Design review of an antibody Fv against a ring nuclease domain protein

The Fv covers a largely acidic surface of the CRISPR system ring nuclease SSO2081-like domain-containing protein. The site spans two helices and the neighboring strands, with a patch of aromatic side chains among the carboxylates.

Target sequence: MPGILNPVTAACDQGYVPDEIWVLSNPGVAEYVAKATDRFEVIVDAYGGDADVSVHDLDDETDFPDIIEFYRSTIEAARETGDTIAVDVTPGRKFMSAIAFQAGFKFDADHVFYFHRKAGGYYGQFYAEIPRTATDLIDFKEVL

Starting Fv: VH: QITLKESGPTLVKPTQTLTLTCTVSGFSLLRKNVHWIRQPPGKALEWLGVIQTVGFTKYNAAFMSRLTITKDNSKNQVVLTMNNMDPVDTATYYCARPLSGTKALAYWGQGTLVTVSS VL: DIQMTQSPSSLSASVGDRVTITCKASQDYSNSVAWYQQKPGKAPKLLIYDISTRATGVPDRFSGSGYGTDFTFTISSLQPEDIATYFCQQEFLFRWTFGQGTKLEIK

The predicted pose of the binder on its target:
Amino acid sequence: MPGILNPVTAACDQGYVPDEIWVLSNPGVAEYVAKATDRFEVIVDAYGGDADVSVHDLDDETDFPDIIEFYRSTIEAARETGDTIAVDVTPGRKFMSAIAFQAGFKFDADHVFYFHRKAGGYYGQFYAEIPRTATDLIDFKEVL
Amino acid sequence: QITLKESGPTLVKPTQTLTLTCTVSGFSLLRKNVHWIRQPPGKALEWLGVIQTVGFTKYNAAFMSRLTITKDNSKNQVVLTMNNMDPVDTATYYCARPLSGTKALAYWGQGTLVTVSS
Amino acid sequence: DIQMTQSPSSLSASVGDRVTITCKASQDYSNSVAWYQQKPGKAPKLLIYDISTRATGVPDRFSGSGYGTDFTFTISSLQPEDIATYFCQQEFLFRWTFGQGTKLEIK
Repeated sequence: MPGILNPVTAACDQGYVPDEIWVLSNPGVAEYVAKATDRFEVIVDAYGGDADVSVHDLDDETDFPDIIEFYRSTIEAARETGDTIAVDVTPGRKFMSAIAFQAGFKFDADHVFYFHRKAGGYYGQFYAEIPRTATDLIDFKEVL
Repeated sequence: QITLKESGPTLVKPTQTLTLTCTVSGFSLLRKNVHWIRQPPGKALEWLGVIQTVGFTKYNAAFMSRLTITKDNSKNQVVLTMNNMDPVDTATYYCARPLSGTKALAYWGQGTLVTVSS
Repeated sequence: DIQMTQSPSSLSASVGDRVTITCKASQDYSNSVAWYQQKPGKAPKLLIYDISTRATGVPDRFSGSGYGTDFTFTISSLQPEDIATYFCQQEFLFRWTFGQGTKLEIK
């Protein structure tokens, strides 16, 4: 659970408080995603925002055309409305993170975030329990 | 002021296709999801589906073979299309919007009664 | 599929009584539980969301609680204007499920 929540919490703590969060789900993680969406609302509320959470379900985790369309449509919709959009590549399988990373650059998201823990002793802990000096929210759009 | 209003036919014959329009005001369809819910007379509420801001939809499995929800963001309209209507589909149809930052349906239209009869 | 089993189906009580309505979810998946009031000929009105949070303008006599699969809606002191049907609702996997309702009458 921290792996999906901590990037959002870290972004909020840096002043990027989302108004909308889109989550890509598949049958293998559906219950995990369902619980995470409740927590996103609580986290954003704690930072003074109100985030609407939306979910797109894949039939299969390797439906690559649907995965790419998810990122394209969400990023391009944000551009149409003039919104700032960030892609989080922290959670998920390695191939999902690779696709999210490439999609973030290909469709020109404003941010491509990765939540980095500097020490292994904090693995499995929520953001509030980790010293700020032991965390880093990396934005690949800024460092690459 | 946030409003939703359902419009469309009040009488439909069996086998015909129902088309209902939800016209919204006080918010943008680019920012909020819109749901359709129905209620047969004297019975429980039944969630039909949702159209999400980007256009992805989710449907109640019991209806998904004959249900389509679409929208026109520039016209502030969400459209419910339900094929092959039957007398058991007689119900009041509502559109609704969640409260910001939650999944709870805080804003409802007044509803429109659709009777399916010969 | 998530099902919400609501009880009782109907209830008669006197003004001033404490009224309790329960809903049981078929599975323990989500904390997105809401309660609605519906008066005859009207759309549902949201009273409680996220199990226990009162919606804006909802009187203090209305409350919600619950954990796991068991959720409770309470009217601490029934008023004449509380005659209505009450529905619970849960969201899971971005699907909304309503209980069958409780019709509340005043003796």

All structures and binding effects here are computed, and none has been tested experimentally. HC and LC mark residues of the binder's heavy and light chains, and numbering runs sequentially along each chain instead of following an antibody scheme. Each mutant is built on and compared with the reference, the best design so far, which is initially the starting Fv.

1. HC V54P with LC F94E is computed to be neutral, so the reference stays. Proline in CDR-H2 rests against target W22, S73 and T74 just as valine does. Glutamate in CDR-L3 keeps the phenylalanine's contact with target V55 but gives up V53 and S54. Elsewhere, HC K103 loses its bonds to target T37 and D38 while HC R31 gains a hold on target T81, so losses and gains may cancel.

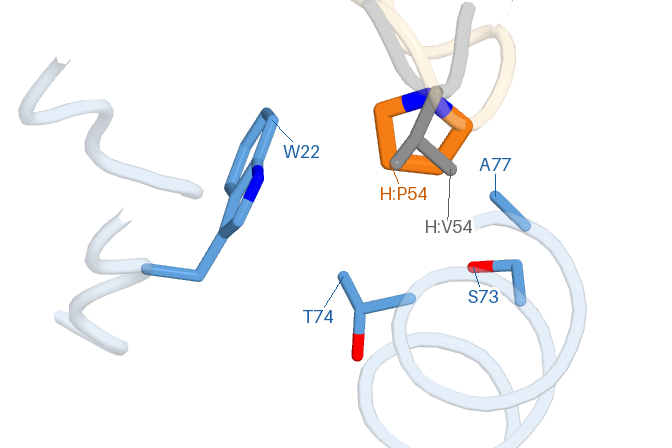
HC V54P beside target W22, S73, T74 and A77, with the old side chain gray, the new one orange and target residues blue. The close-ups each come from a single predicted structure, whose polar contacts are dashed; only those that persist from model to model count as bonds in the text.

2. HC R31Y/F56G is computed to be strongly unfavorable. In the reference, HC R31 forms a salt bridge with target D83, and HC F56 lies against the aromatic patch of target W22, H56 and F70. Tyrosine cannot supply the charge, and glycine has no side chain to cover the patch. Either loss could matter, but the mutant cannot be placed reliably on the target, so its contacts are unknown.

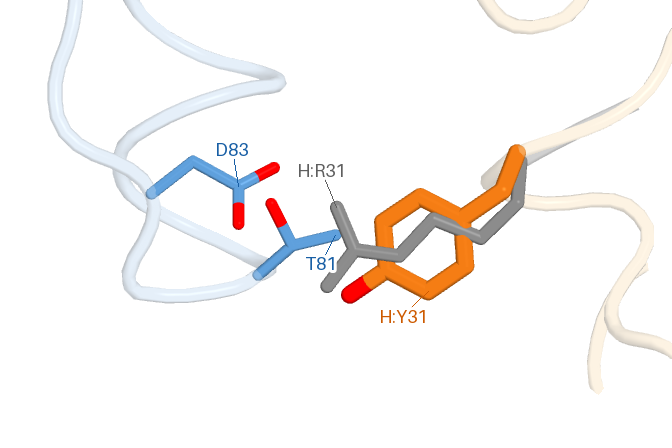
HC R31Y laid onto the reference pose, near target T81 and D83.

3. For HC R31G/G101A, the computed effect is strongly unfavorable, again without a dependable binding geometry. The arginine that pairs with target D83 is gone. HC G101 in CDR-H3 bonds through its backbone to target D52 in the reference, and an added methyl group could crowd that approach or change the loop's shape.

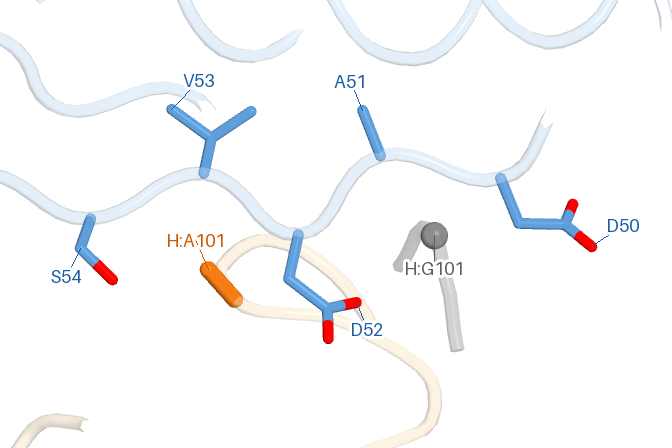
HC G101A laid onto the reference pose, beside target D50 through S54.

4. HC N33K/V54A with LC Y29F is computed to be favorable and becomes the reference. Asparagine at HC 33 hydrogen-bonds to target S54, whereas the longer lysine lies along that residue and reaches the backbone of target V53. Its charge plausibly suits the acidic surroundings too. Alanine keeps the valine's contacts with target W22, S73 and T74. Phenylalanine lacks the hydroxyl that bonds to target E31 and only grazes that residue. The lysine is a reasonable source of the gain, though its effect is not isolated.

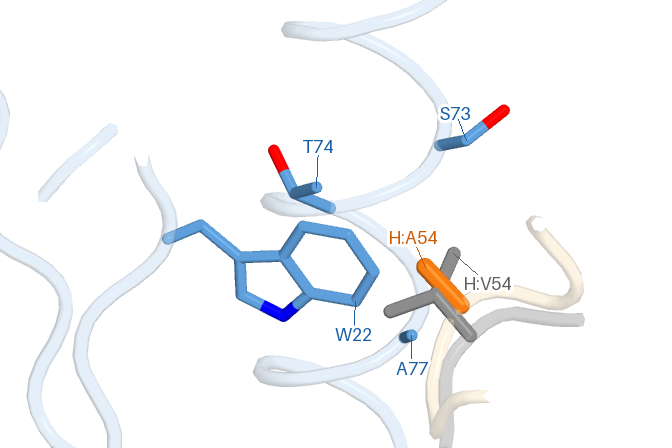
HC V54A beside target W22, S73, T74 and A77.

5. Combining HC T102E with LC F94N is computed to be unfavorable. The threonine only skims target E41 and D52, while glutamate brings a negative charge close to target D45 and D50, where repulsion is likely. LC F94 rests on target T37 and V55 in this reference, but asparagine hardly reaches V55. HC K103 also loses its salt bridge to target E41.

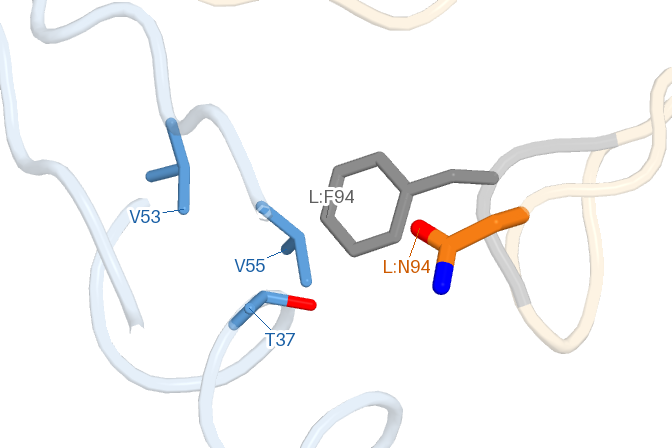
LC F94N near target T37, V53 and V55.

6. HC L30R with LC W96F is computed to be favorable, and both edits carry forward. Leucine contacts target E80 and T81, while arginine contacts only T81 and forms no salt bridge. Neither aromatic residue at LC 96 touches the target consistently. New hydrogen bonds appear elsewhere, from HC K33 to target S54 and from LC S32 and the LC N31 backbone to target D38. The edited residues' own contacts do not explain the gain, which may reflect overall charge or loop positioning.

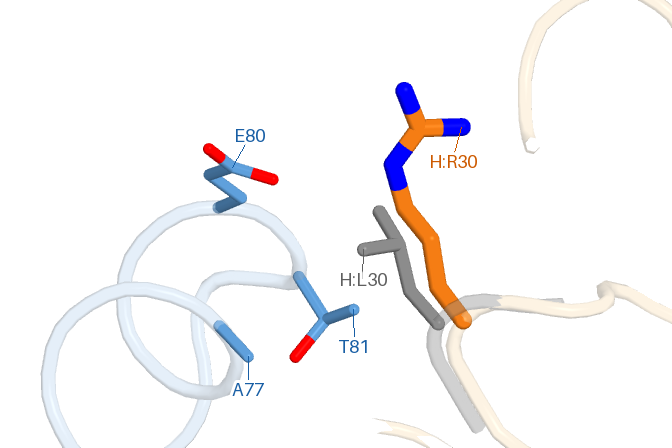
HC L30R beside target A77, E80 and T81.

7. The pair HC R30Y/K33H is computed to be strongly unfavorable. Tyrosine keeps the contact with target T81 and adds E80. Histidine preserves the interactions with target S54 but lacks the lysine's bond to the target V53 backbone. These contact changes are modest for so large a decline, which suggests that removing two positive charges from CDR-H1 is costly against this surface.

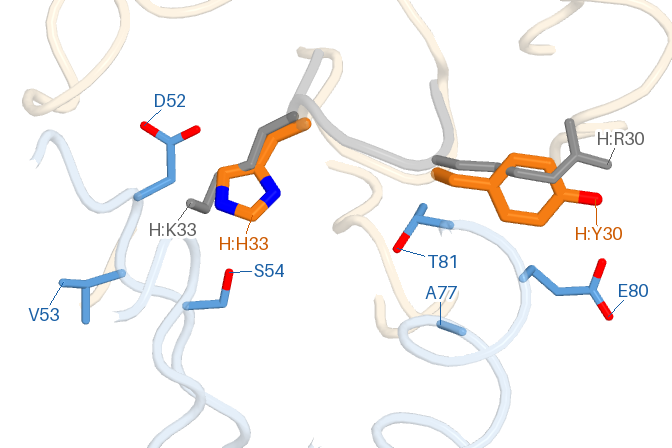
HC R30Y/K33H with target D52, V53, S54, E80 and T81.

8. HC F56L/G101N with LC F92L is computed to be unfavorable. Leucine at HC 56 retains target W22 and H56 but no longer reaches F70 or S73. Asparagine at HC 101 loses the backbone bond to target D52, and the salt bridge from HC K32 to that aspartate goes too. LC F92 covers target A30, E31 and A34, whereas leucine just brushes A34. All three sites lose contact, so the cost cannot be assigned to one.

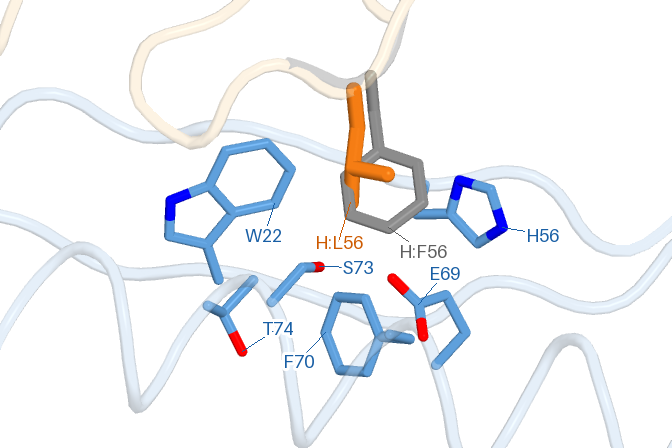
HC F56L among target W22, H56, F70 and S73.

9. A strongly unfavorable effect is computed for HC R31S/A54T. Serine loses the salt bridge to target D83 and makes only a glancing contact with target D52. Threonine touches target W22 and T74 as alanine does, although nearby HC T53 and HC F56 lose some contacts. Since the similarly sized valine fits at HC 54, the missing arginine is the likelier cause.

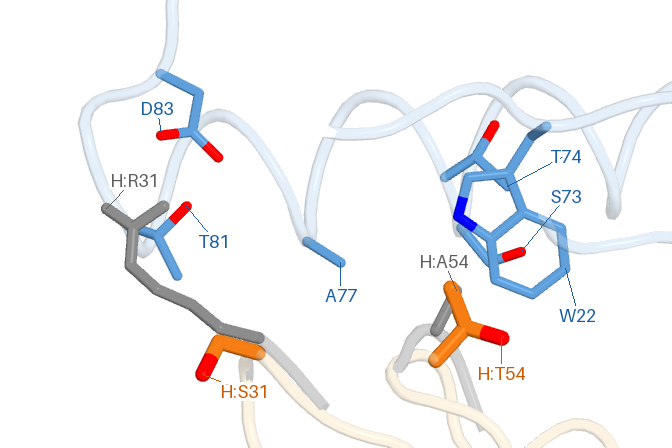
HC R31S/A54T with target W22, S73, T74, T81 and D83.

10. HC F56W with LC L93P is computed to be unfavorable. Tryptophan stays on the aromatic patch, adds target E69 and hydrogen-bonds to target S73. Proline, however, trades the leucine's packing against target A30, V33, A34 and V55 for a faint touch on A30. Losing this hydrophobic link between helix and strand may outweigh anything the larger ring offers, and the effect of tryptophan alone remains open.

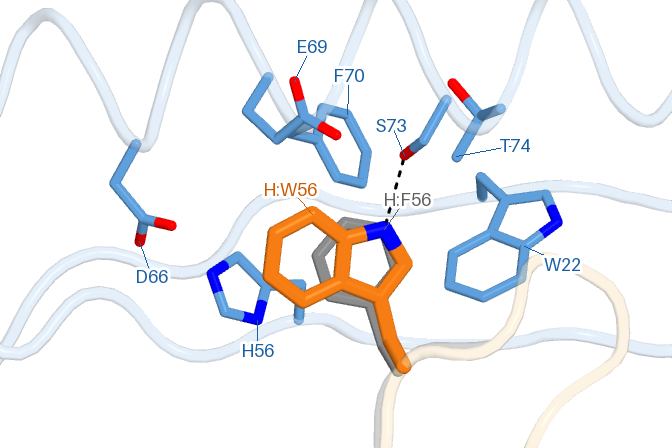
HC F56W among target W22, H56, E69, F70 and S73.

11. Together, HC R31L and LC F94W are computed to be strongly unfavorable. Leucine cannot replace the arginine's pairing with target D83. Tryptophan exchanges packing along target V53, S54 and V55 for a hydrogen bond to the V53 backbone. HC K32 and HC G101 release target D52, which HC K33 picks up, and HC K103 loses its bridge to target E41. The decline matches the other mutants lacking HC R31, though the bulky indole may contribute.

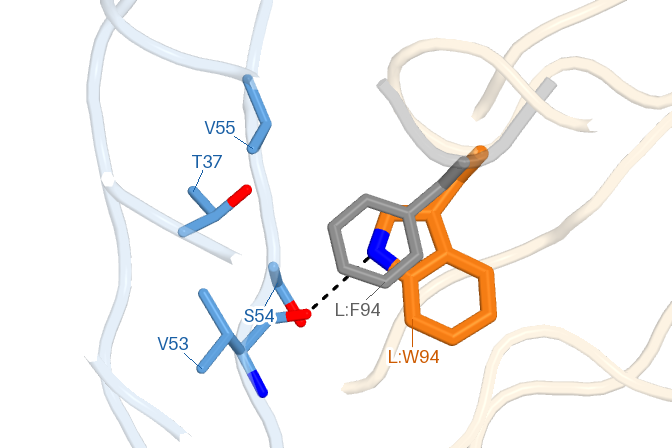
LC F94W beside target T37, V53, S54 and V55.

12. LC D50G/F94G is computed to be favorable and becomes the reference. LC D50 sits close to target E41 in the preceding reference, so removing its carboxylate probably relieves repulsion. Glycine at LC 94 gives up the packing on target V53, S54 and V55, and neither glycine makes a lasting contact. HC K58 gains a bond to the target V55 backbone, and HC R31 settles against target T81. The ring at LC 94 appears dispensable here, but its removal is not shown to help by itself.

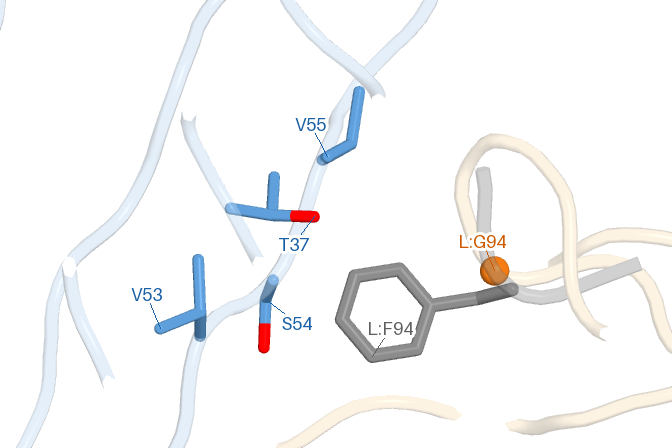
LC F94G beside target T37, V53, S54 and V55.

13. HC T102N/K103R is computed to be unfavorable. HC 102 stays marginal to the interface with either side chain. Lysine at HC 103 hydrogen-bonds to target T37 and bridges both D38 and E41, whereas arginine keeps only E41. Because the charge is unchanged, the compact ammonium group seems to fit this stretch of helix better than a broad guanidinium. CDR-H1 also loses contacts from HC R31 to target T81.

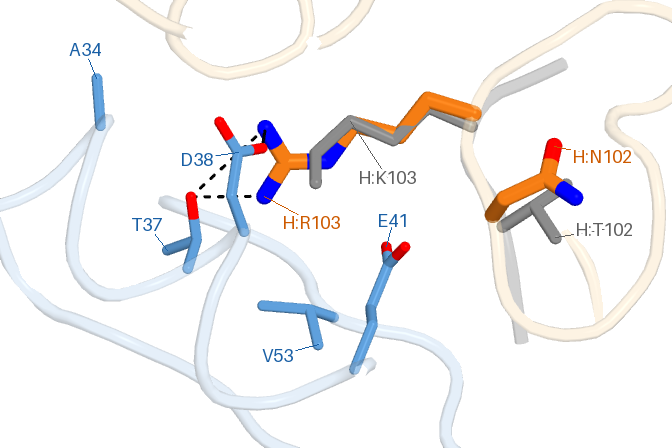
HC T102N/K103R near target T37, D38 and E41.

14. HC R30H with LC F92Y is computed to be neutral and is not carried forward. Histidine rests on target T81 as arginine does, which suggests that a full positive charge is not essential at HC 30. Tyrosine keeps the phenylalanine's contact with target A34 but loses A30, while HC K103 adds packing against target E41.

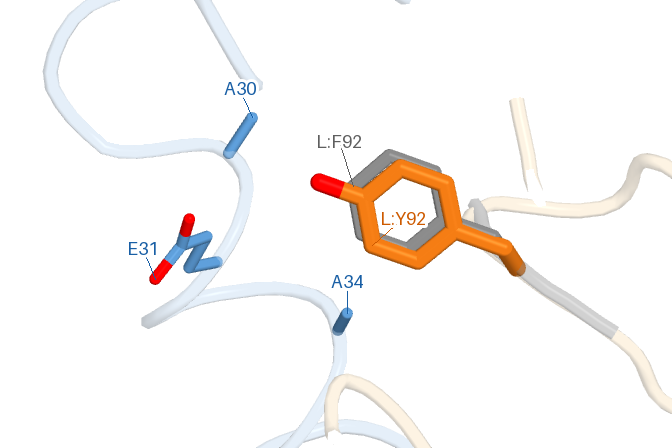
LC F92Y beside target A30, E31 and A34.

The best design is mutant 12, which carries HC L30R/N33K/V54A and LC Y29F/D50G/F94G/W96F. It is computed to be strongly favorable relative to the starting Fv, and its interface is predicted with confidence.

Final Fv: VH: QITLKESGPTLVKPTQTLTLTCTVSGFSLRRKKVHWIRQPPGKALEWLGVIQTAGFTKYNAAFMSRLTITKDNSKNQVVLTMNNMDPVDTATYYCARPLSGTKALAYWGQGTLVTVSS VL: DIQMTQSPSSLSASVGDRVTITCKASQDFSNSVAWYQQKPGKAPKLLIYGISTRATGVPDRFSGSGYGTDFTFTISSLQPEDIATYFCQQEFLGRFTFGQGTKLEIK

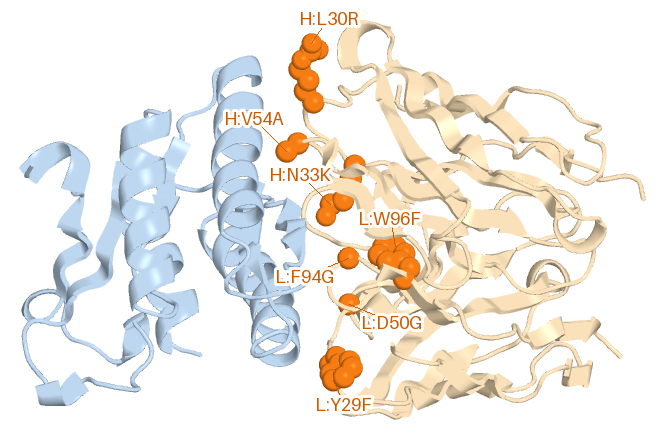
The final complex, with the target pale blue, the binder pale orange and side chains that differ from the start as orange spheres.

The predictions favor a binder that meets this target's carboxylates with well-placed positive charges, although every mutant combines edits and single-position preferences are therefore inferred. The strongest case is arginine at HC 31, paired with target D83, since every mutant replacing it fares far worse. Lysine suits HC 32 opposite target D52, HC 33 along target V53 and S54, and HC 103 between target D38 and E41. Glycine at HC 101 allows a backbone bond to target D52. HC K58 and LC R95 pair with target D57 but are not varied.

For packing, the predictions favor phenylalanine at HC 56 on the aromatic patch, a compact residue such as alanine at HC 54, an aromatic ring at LC 92 against target A34, and leucine at LC 93 between helix and strand. HC 30 accepts arginine or histidine, and LC 50 and LC 94 can do without side chains. The changes to avoid are stripping charge from HC 31 or HC 33, shrinking HC 56, swapping HC K103 for arginine, and placing acidic residues at HC 102 or LC 50, where they face the target's own carboxylates.